Minibinder design against L-rhamnose mutarotase

The target was L-rhamnose mutarotase from Pseudomonadota.

Target sequence: MTHRHCFALDLIDQSQAVEAYEAWHRPGKTPAEVITFFRNQGVEDLQIFRAGNRLFMILDLCDEVSAEDFANAGNGAGVMKAWEDKMSAYQQPIVFGSVASQTPSQSWVVMSELFNFKGHL

Starting binder sequence: SEAAVAERALKLLEEQGGKPGLDAAIDEVLRAYRSGEITEAEKYRLFRRLVNRFIEMEKEEAARQ

Predicted structure:
Amino acid sequence: MTHRHCFALDLIDQSQAVEAYEAWHRPGKTPAEVITFFRNQGVEDLQIFRAGNRLFMILDLCDEVSAEDFANAGNGAGVMKAWEDKMSAYQQPIVFGSVASQTPSQSWVVMSELFNFKGHL
Amino acid sequence: SEAAVAERALKLLEEQGGKPGLDAAIDEVLRAYRSGEITEAEKYRLFRRLVNRFIEMEKEEAARQ
């Protein structure tokens, strides 16, 4: 079984920056050690979607791994930190709610589930 | 310093050009950040300068084509 986590983030709203960011995510362009890290940390699937400059990430983790466990493992893995630092050049933060509760650090924002169809069946 | 790193990174971007030039420039900024030459705030300012310059260069190239 897996648990699904959803995140949002913005890109710099210029087509050239959006295109460059997308190029890094084509097969063969994302560093192999990043892909290996995902496999080793219990990622069942990871998809990133875009509408304009808004990104939406769906992360499916195996039941044994919390989103916090995955994030902590990434912070401790130099290759993941390096990858996230590089990607941050193309990104800009989203601020939701109180500014005091969020940092301006190019971090993905956790999304709350509003509706779950299976909960109504 | 932020100015010294900007000069080196912009040179890389301008000499190489395109996405590879931007990639090289970003890597130089990250190297300087990891070595303590610049702060995190300086890193993000330089990133924005590099991306803006890359966008300008891409628009200039398209206009010549």

All structures and binding outcomes described here were predicted by computation, and none was measured in an experiment.

The first mutant, F54W in the binder's third helix, was predicted to improve binding. Both the old and the new ring lay against the target's Gln16. Elsewhere, binder Tyr44 reached target Pro104, while binder Asp23 lost its contacts with target Trp24 and Lys86. The larger indole may have covered more surface, though the contacts did not clearly explain the gain. The replacement was kept.

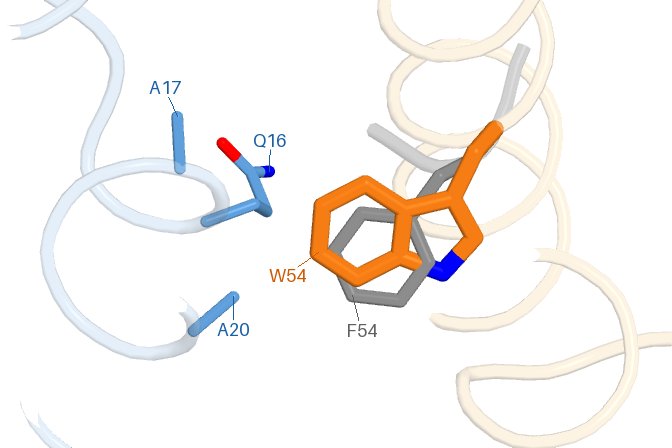
F54W, with the old side chain in gray, the new one in orange, and target Gln16, Ala17 and Ala20 in blue. Only one of the repeated predictions is pictured each time, with dashes for its possible hydrogen bonds; the discussion ignores those that don't recur across predictions.

Carrying K19V and N52Y, the binder was modelled to bind better than the best design so far. In the second helix, Lys19 had rested on target Ala20, whereas valine only grazed target Ala20 and Trp24. In the third, Asn52 had made no stable contact, whereas tyrosine met the hydrophobic side chain of target Ile12. Binder Asp23 also recovered both its contacts. The added packing plausibly helped, but neither replacement was tested alone. Both were carried forward.

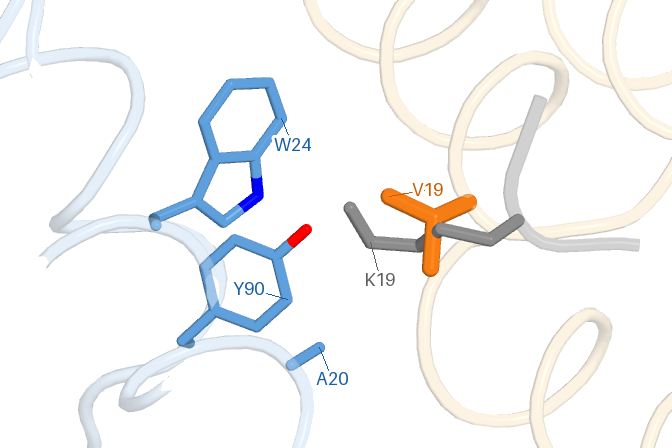
K19V beside target Ala20, Trp24 and Tyr90.

Given L22Q, the mutant was expected to fall far short of the best design so far in binding. Leu22, in the binder's second helix, had packed against target Tyr90, which glutamine scarcely reached. A polar amide was probably a poor substitute for leucine against this aromatic ring, and leucine stayed.

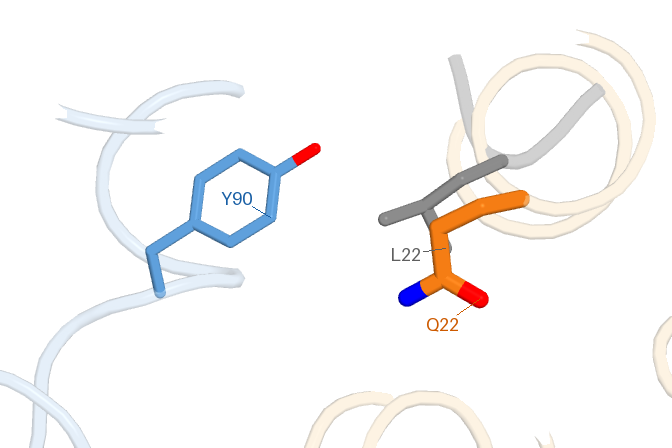
L22Q next to target Tyr90.

The replacement V5T was predicted to leave binding about the same. It lay in the binder's first helix, where neither valine nor threonine made lasting contact with the target, and it was not adopted.

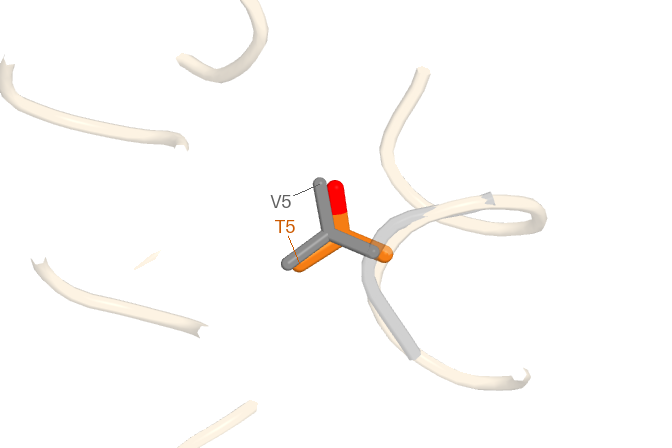
V5T, with no target residue near enough to be drawn.

With E2M, D27E and R34Y, the binder improved on the best design so far in computed binding. Binder position 2, in the first helix, remained off the interface. In the second helix, Glu27 preserved the salt bridge that aspartate had made with target Lys86. Binder Arg34 had touched target Ala82 and paired with the charge of target Asp85, while tyrosine formed a hydrogen bond to Asp85 instead. The gain could not be assigned to one replacement, and all three were kept.

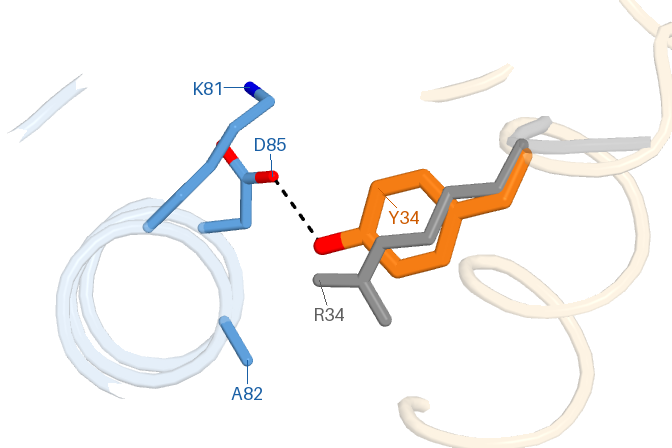
R34Y with target Lys81, Ala82 and Asp85.

Given D23L and Y34K, both in the second helix, the mutant was expected to bind far less well than the best design so far. Leucine retained binder Asp23's contact with target Trp24 but could not form its salt bridge to target Lys86. Lysine lost binder Tyr34's hydrogen bond to target Asp85 and, despite its complementary charge, found no stable partner. Losing two polar links together probably contributed, and the pair was discarded.

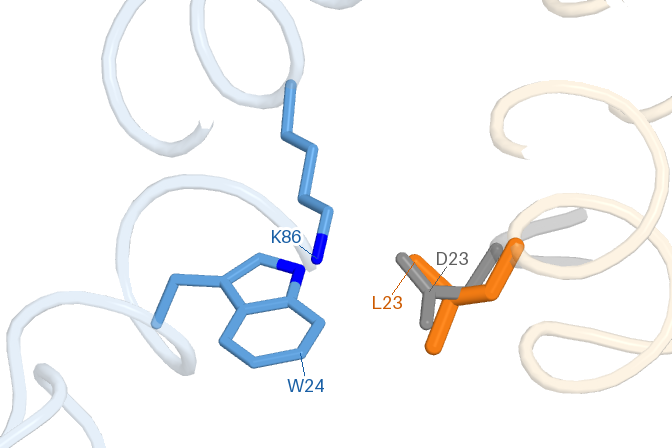
D23L near target Trp24 and Lys86.

Next came I26V with K59R, which made little difference to predicted binding. In the binder's second helix, valine kept isoleucine's contacts with target Lys86 and Ala89 but no longer reached Tyr90. In the third, Lys59 had only brushed target Gln14 and Gln16, and arginine brushed Gln16 alone. A slightly smaller hydrophobic side chain thus seemed tolerable at binder position 26. Neither replacement was retained.

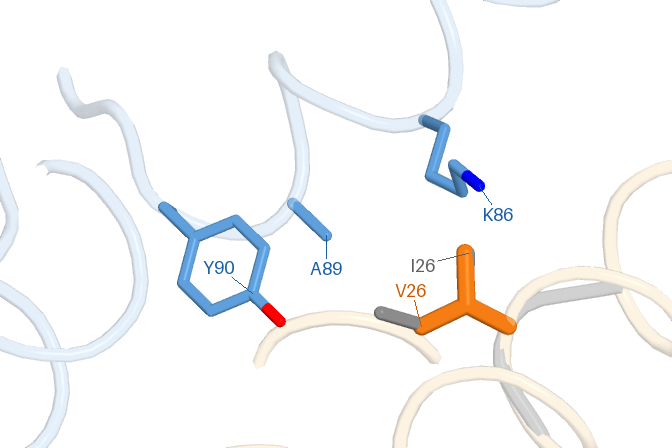
I26V with target Lys86, Ala89 and Tyr90.

Carrying I38V, F47L and W54F, the binder was impaired in modelled binding relative to the best design so far. Binder position 38, in a loop, had no regular target contact in either form. In the third helix, leucine at position 47 met target Ala89 as phenylalanine had. Binder Trp54 had by now spread across target Gln16, Ala17 and Ala20, and phenylalanine gave up Ala17. The decline agreed with the earlier preference for tryptophan, although the other replacements may have shared in it. None was kept.

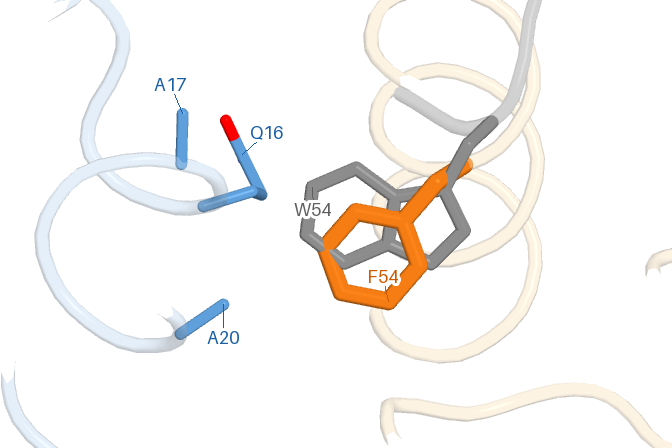
W54F against target Gln16, Ala17 and Ala20.

Given K43E and W54F, the mutant was expected to trail the best design so far by a wide margin. Lys43, in the binder's third helix, had lightly touched target Asp85, and glutamate put a second negative charge beside that carboxylate. Binder Phe54 again missed target Ala17. Charge repulsion probably added to the cost of the smaller ring, though K43E was not tested separately. Both were dropped.

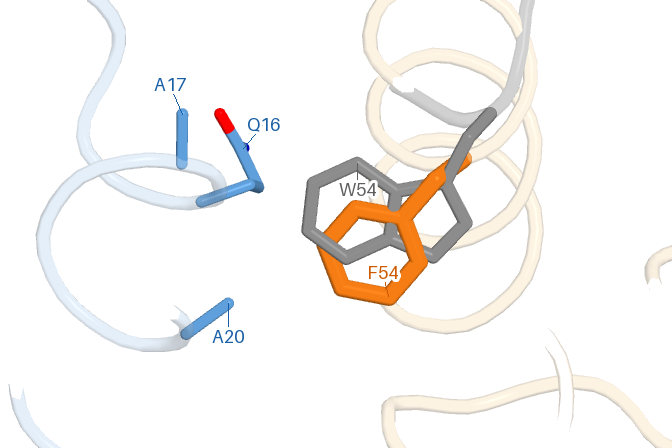
W54F, from the mutant with K43E, beside target Gln16, Ala17 and Ala20.

The replacement R48K left predicted binding essentially unchanged. Arg48, in the binder's third helix, had lain against target Ile12 and hydrogen-bonded to the backbone of target Gln91, while lysine merely skimmed target Gln92. The contacts did not explain why this loss cost so little. Arginine remained.

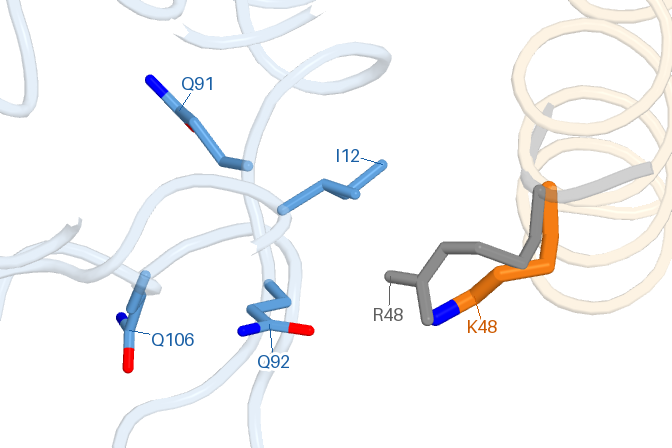
R48K among target Ile12, Gln91, Gln92 and Gln106.

Carrying L22W, the binder was computed to bind much more weakly than the best design so far. Tryptophan kept leucine's packing with target Tyr90, added a hydrogen bond to it and reached target Ala89. However, binder Ile26 and Leu30 both came away from target Lys86, and binder Tyr52 from target Ile12. The bulky ring may have made its own contacts at the expense of the wider fit, and it was rejected.

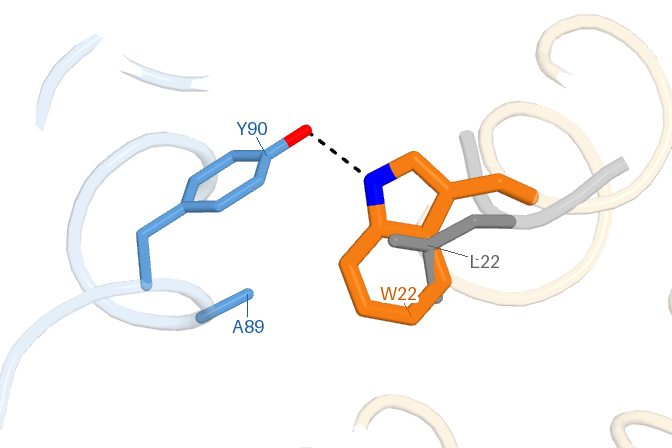
L22W beside target Ala89 and Tyr90.

Given V51Y, predicted binding fell far below that of the best design so far. Val51, in the binder's third helix, had sat against target Ile12. With tyrosine, the binder could not be placed reliably on the target, so no new contacts could be read. A likely inference was that the site had no room for a large ring. Valine stayed.

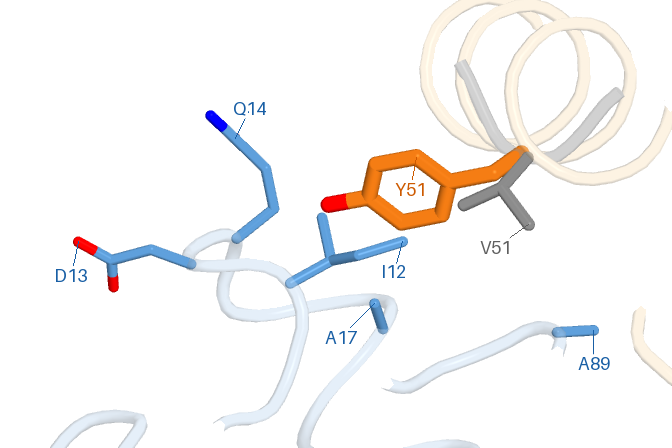
V51Y with target Ile12, Asp13, Gln14, Ala17 and Ala89.

The combination of G17R, Y44R and K59E had little effect on modelled binding. Binder position 17, in a loop, stayed clear of the target. In the third helix, Tyr44 had leaned on Ser105 and Gln106 in a target loop, whereas arginine only grazed Gln106. Glutamate at binder position 59 was as loosely engaged with target Gln14 and Gln16 as lysine had been. Binder Trp54 also lost target Ala17 and Ala20 without an evident penalty, so those contacts alone could not explain its advantage. The mutant was set aside.

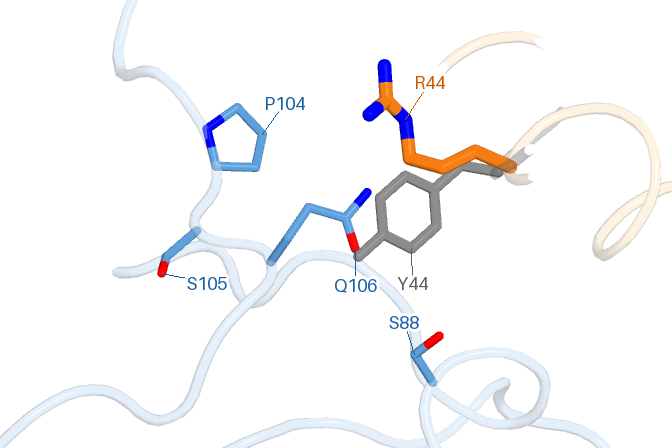
Y44R near target Ser88, Pro104, Ser105 and Gln106.

With Y34V, the binder was weaker in predicted binding than the best design so far. Tyrosine's hydrogen bond to target Asp85 disappeared, and the short, nonpolar valine made no lasting contact in its place. Binder Ile26 also slipped off target Tyr90. This single replacement suggested that reaching Asp85 with a polar group was useful, and tyrosine was retained.

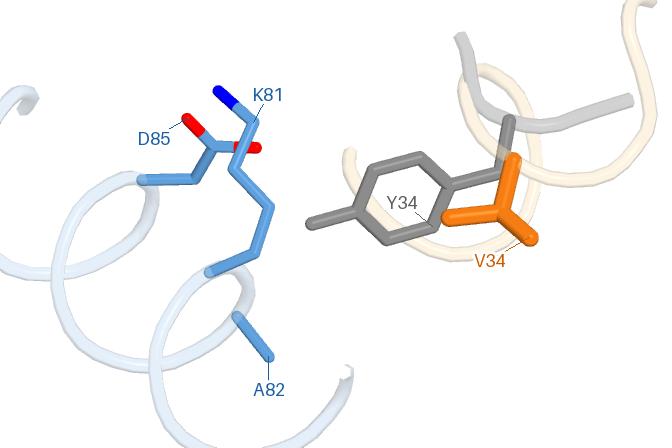
Y34V near target Lys81, Ala82 and Asp85.

Given A3E, Y44F and R49L, the mutant was expected to roughly equal the best design so far in binding. Binder positions 3 and 49, in the first and third helices, had no stable target partner before or after. Without its hydroxyl, the ring at binder position 44 left target Ser105 and Gln106 and only brushed Ser88, again suggesting that contact with this target loop mattered little. These replacements were not carried forward.

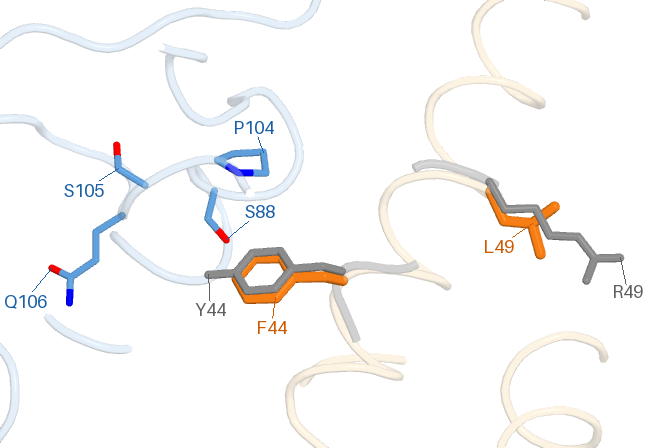
Y44F and R49L with target Ser88, Pro104, Ser105 and Gln106.

Together, D23K, L30Y and W54V were predicted to worsen binding greatly, and the mutant had no dependable docked arrangement. Binder Asp23 had contacted target Trp24 and Lys86, binder Leu30 had lain on target Asp85 and Lys86, and binder Trp54 had covered target Gln16, Ala17 and Ala20. A positive charge facing Lys86, crowding at position 30 and loss of the large ring were all plausible causes, but they could not be separated. The mutant was discarded.

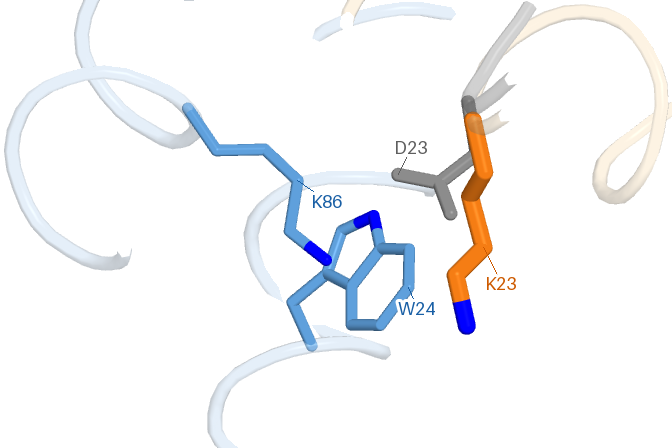
D23K, with the mutant laid onto the earlier design's pose, beside target Trp24 and Lys86.

Carrying L30N, the binder was severely impaired in computed binding compared with the best design so far. In the second helix, leucine had spanned target Asp85 and Lys86, while asparagine held only Asp85. Binder Ile26 also lost target Lys86 and Tyr90. Charged residues have nonpolar carbon segments, and leucine probably suited those of Asp85 and Lys86 better than an amide did. Leucine stayed.

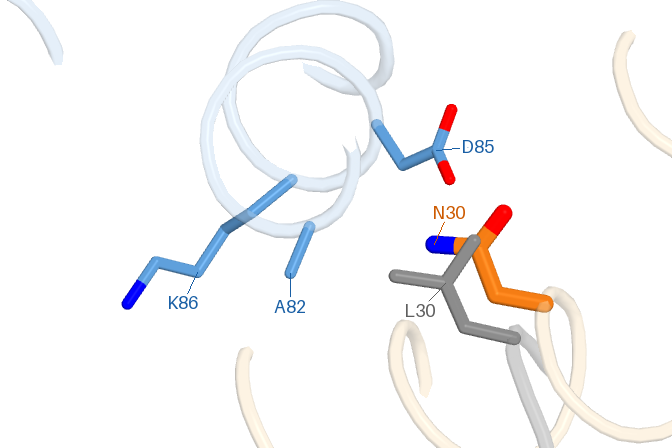
L30N with target Ala82, Asp85 and Lys86.

The best design overall combined E2M, K19V, D27E, R34Y, N52Y and F54W. It was predicted to bind far better than the starting binder, with a confidently modelled interface.

Final binder sequence: SMAAVAERALKLLEEQGGVPGLDAAIEEVLRAYYSGEITEAEKYRLFRRLVYRWIEMEKEEAARQ

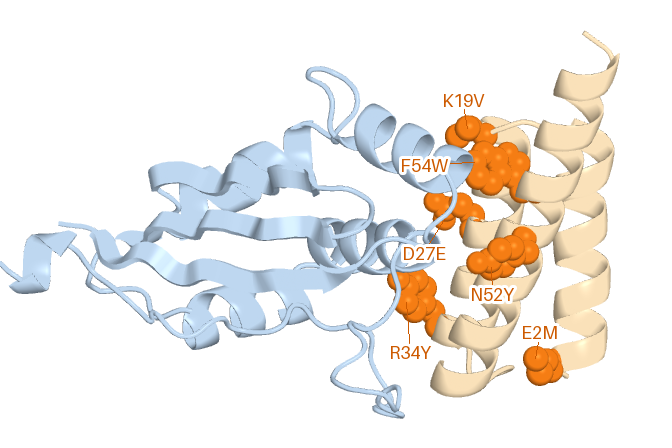
The final complex, with the target in pale blue, the binder in pale orange and side chains that differ from the start as orange spheres.

The predictions favored a binder whose second helix laid aliphatic side chains along target Asp85, Lys86, Ala89 and Tyr90. Binder position 22 preferred leucine to both a polar and a bulkier residue, position 30 preferred leucine to asparagine, and position 26 accepted isoleucine or valine. Around this core, the favored design had acidic residues at binder positions 23 and 27 facing target Lys86, and tyrosine at 34 bonding to target Asp85. On the binder's third helix, it had a compact Val51 against target Ile12 and a broad Trp54 over target Gln16, Ala17 and Ala20. Binder Phe47, Tyr52 and Ile55 added packing, although their separate contributions were not established.

Binder positions 44, 48 and 59 tolerated the replacements tried, as did the first helix. The predictions argued against large rings at binder positions 22 and 51, polar amides at 22 and 30, and a short nonpolar residue at 34. On the less direct evidence of combined replacements, they also disfavored removing the acid at binder position 23 or placing one at 43, beside the target's Asp85.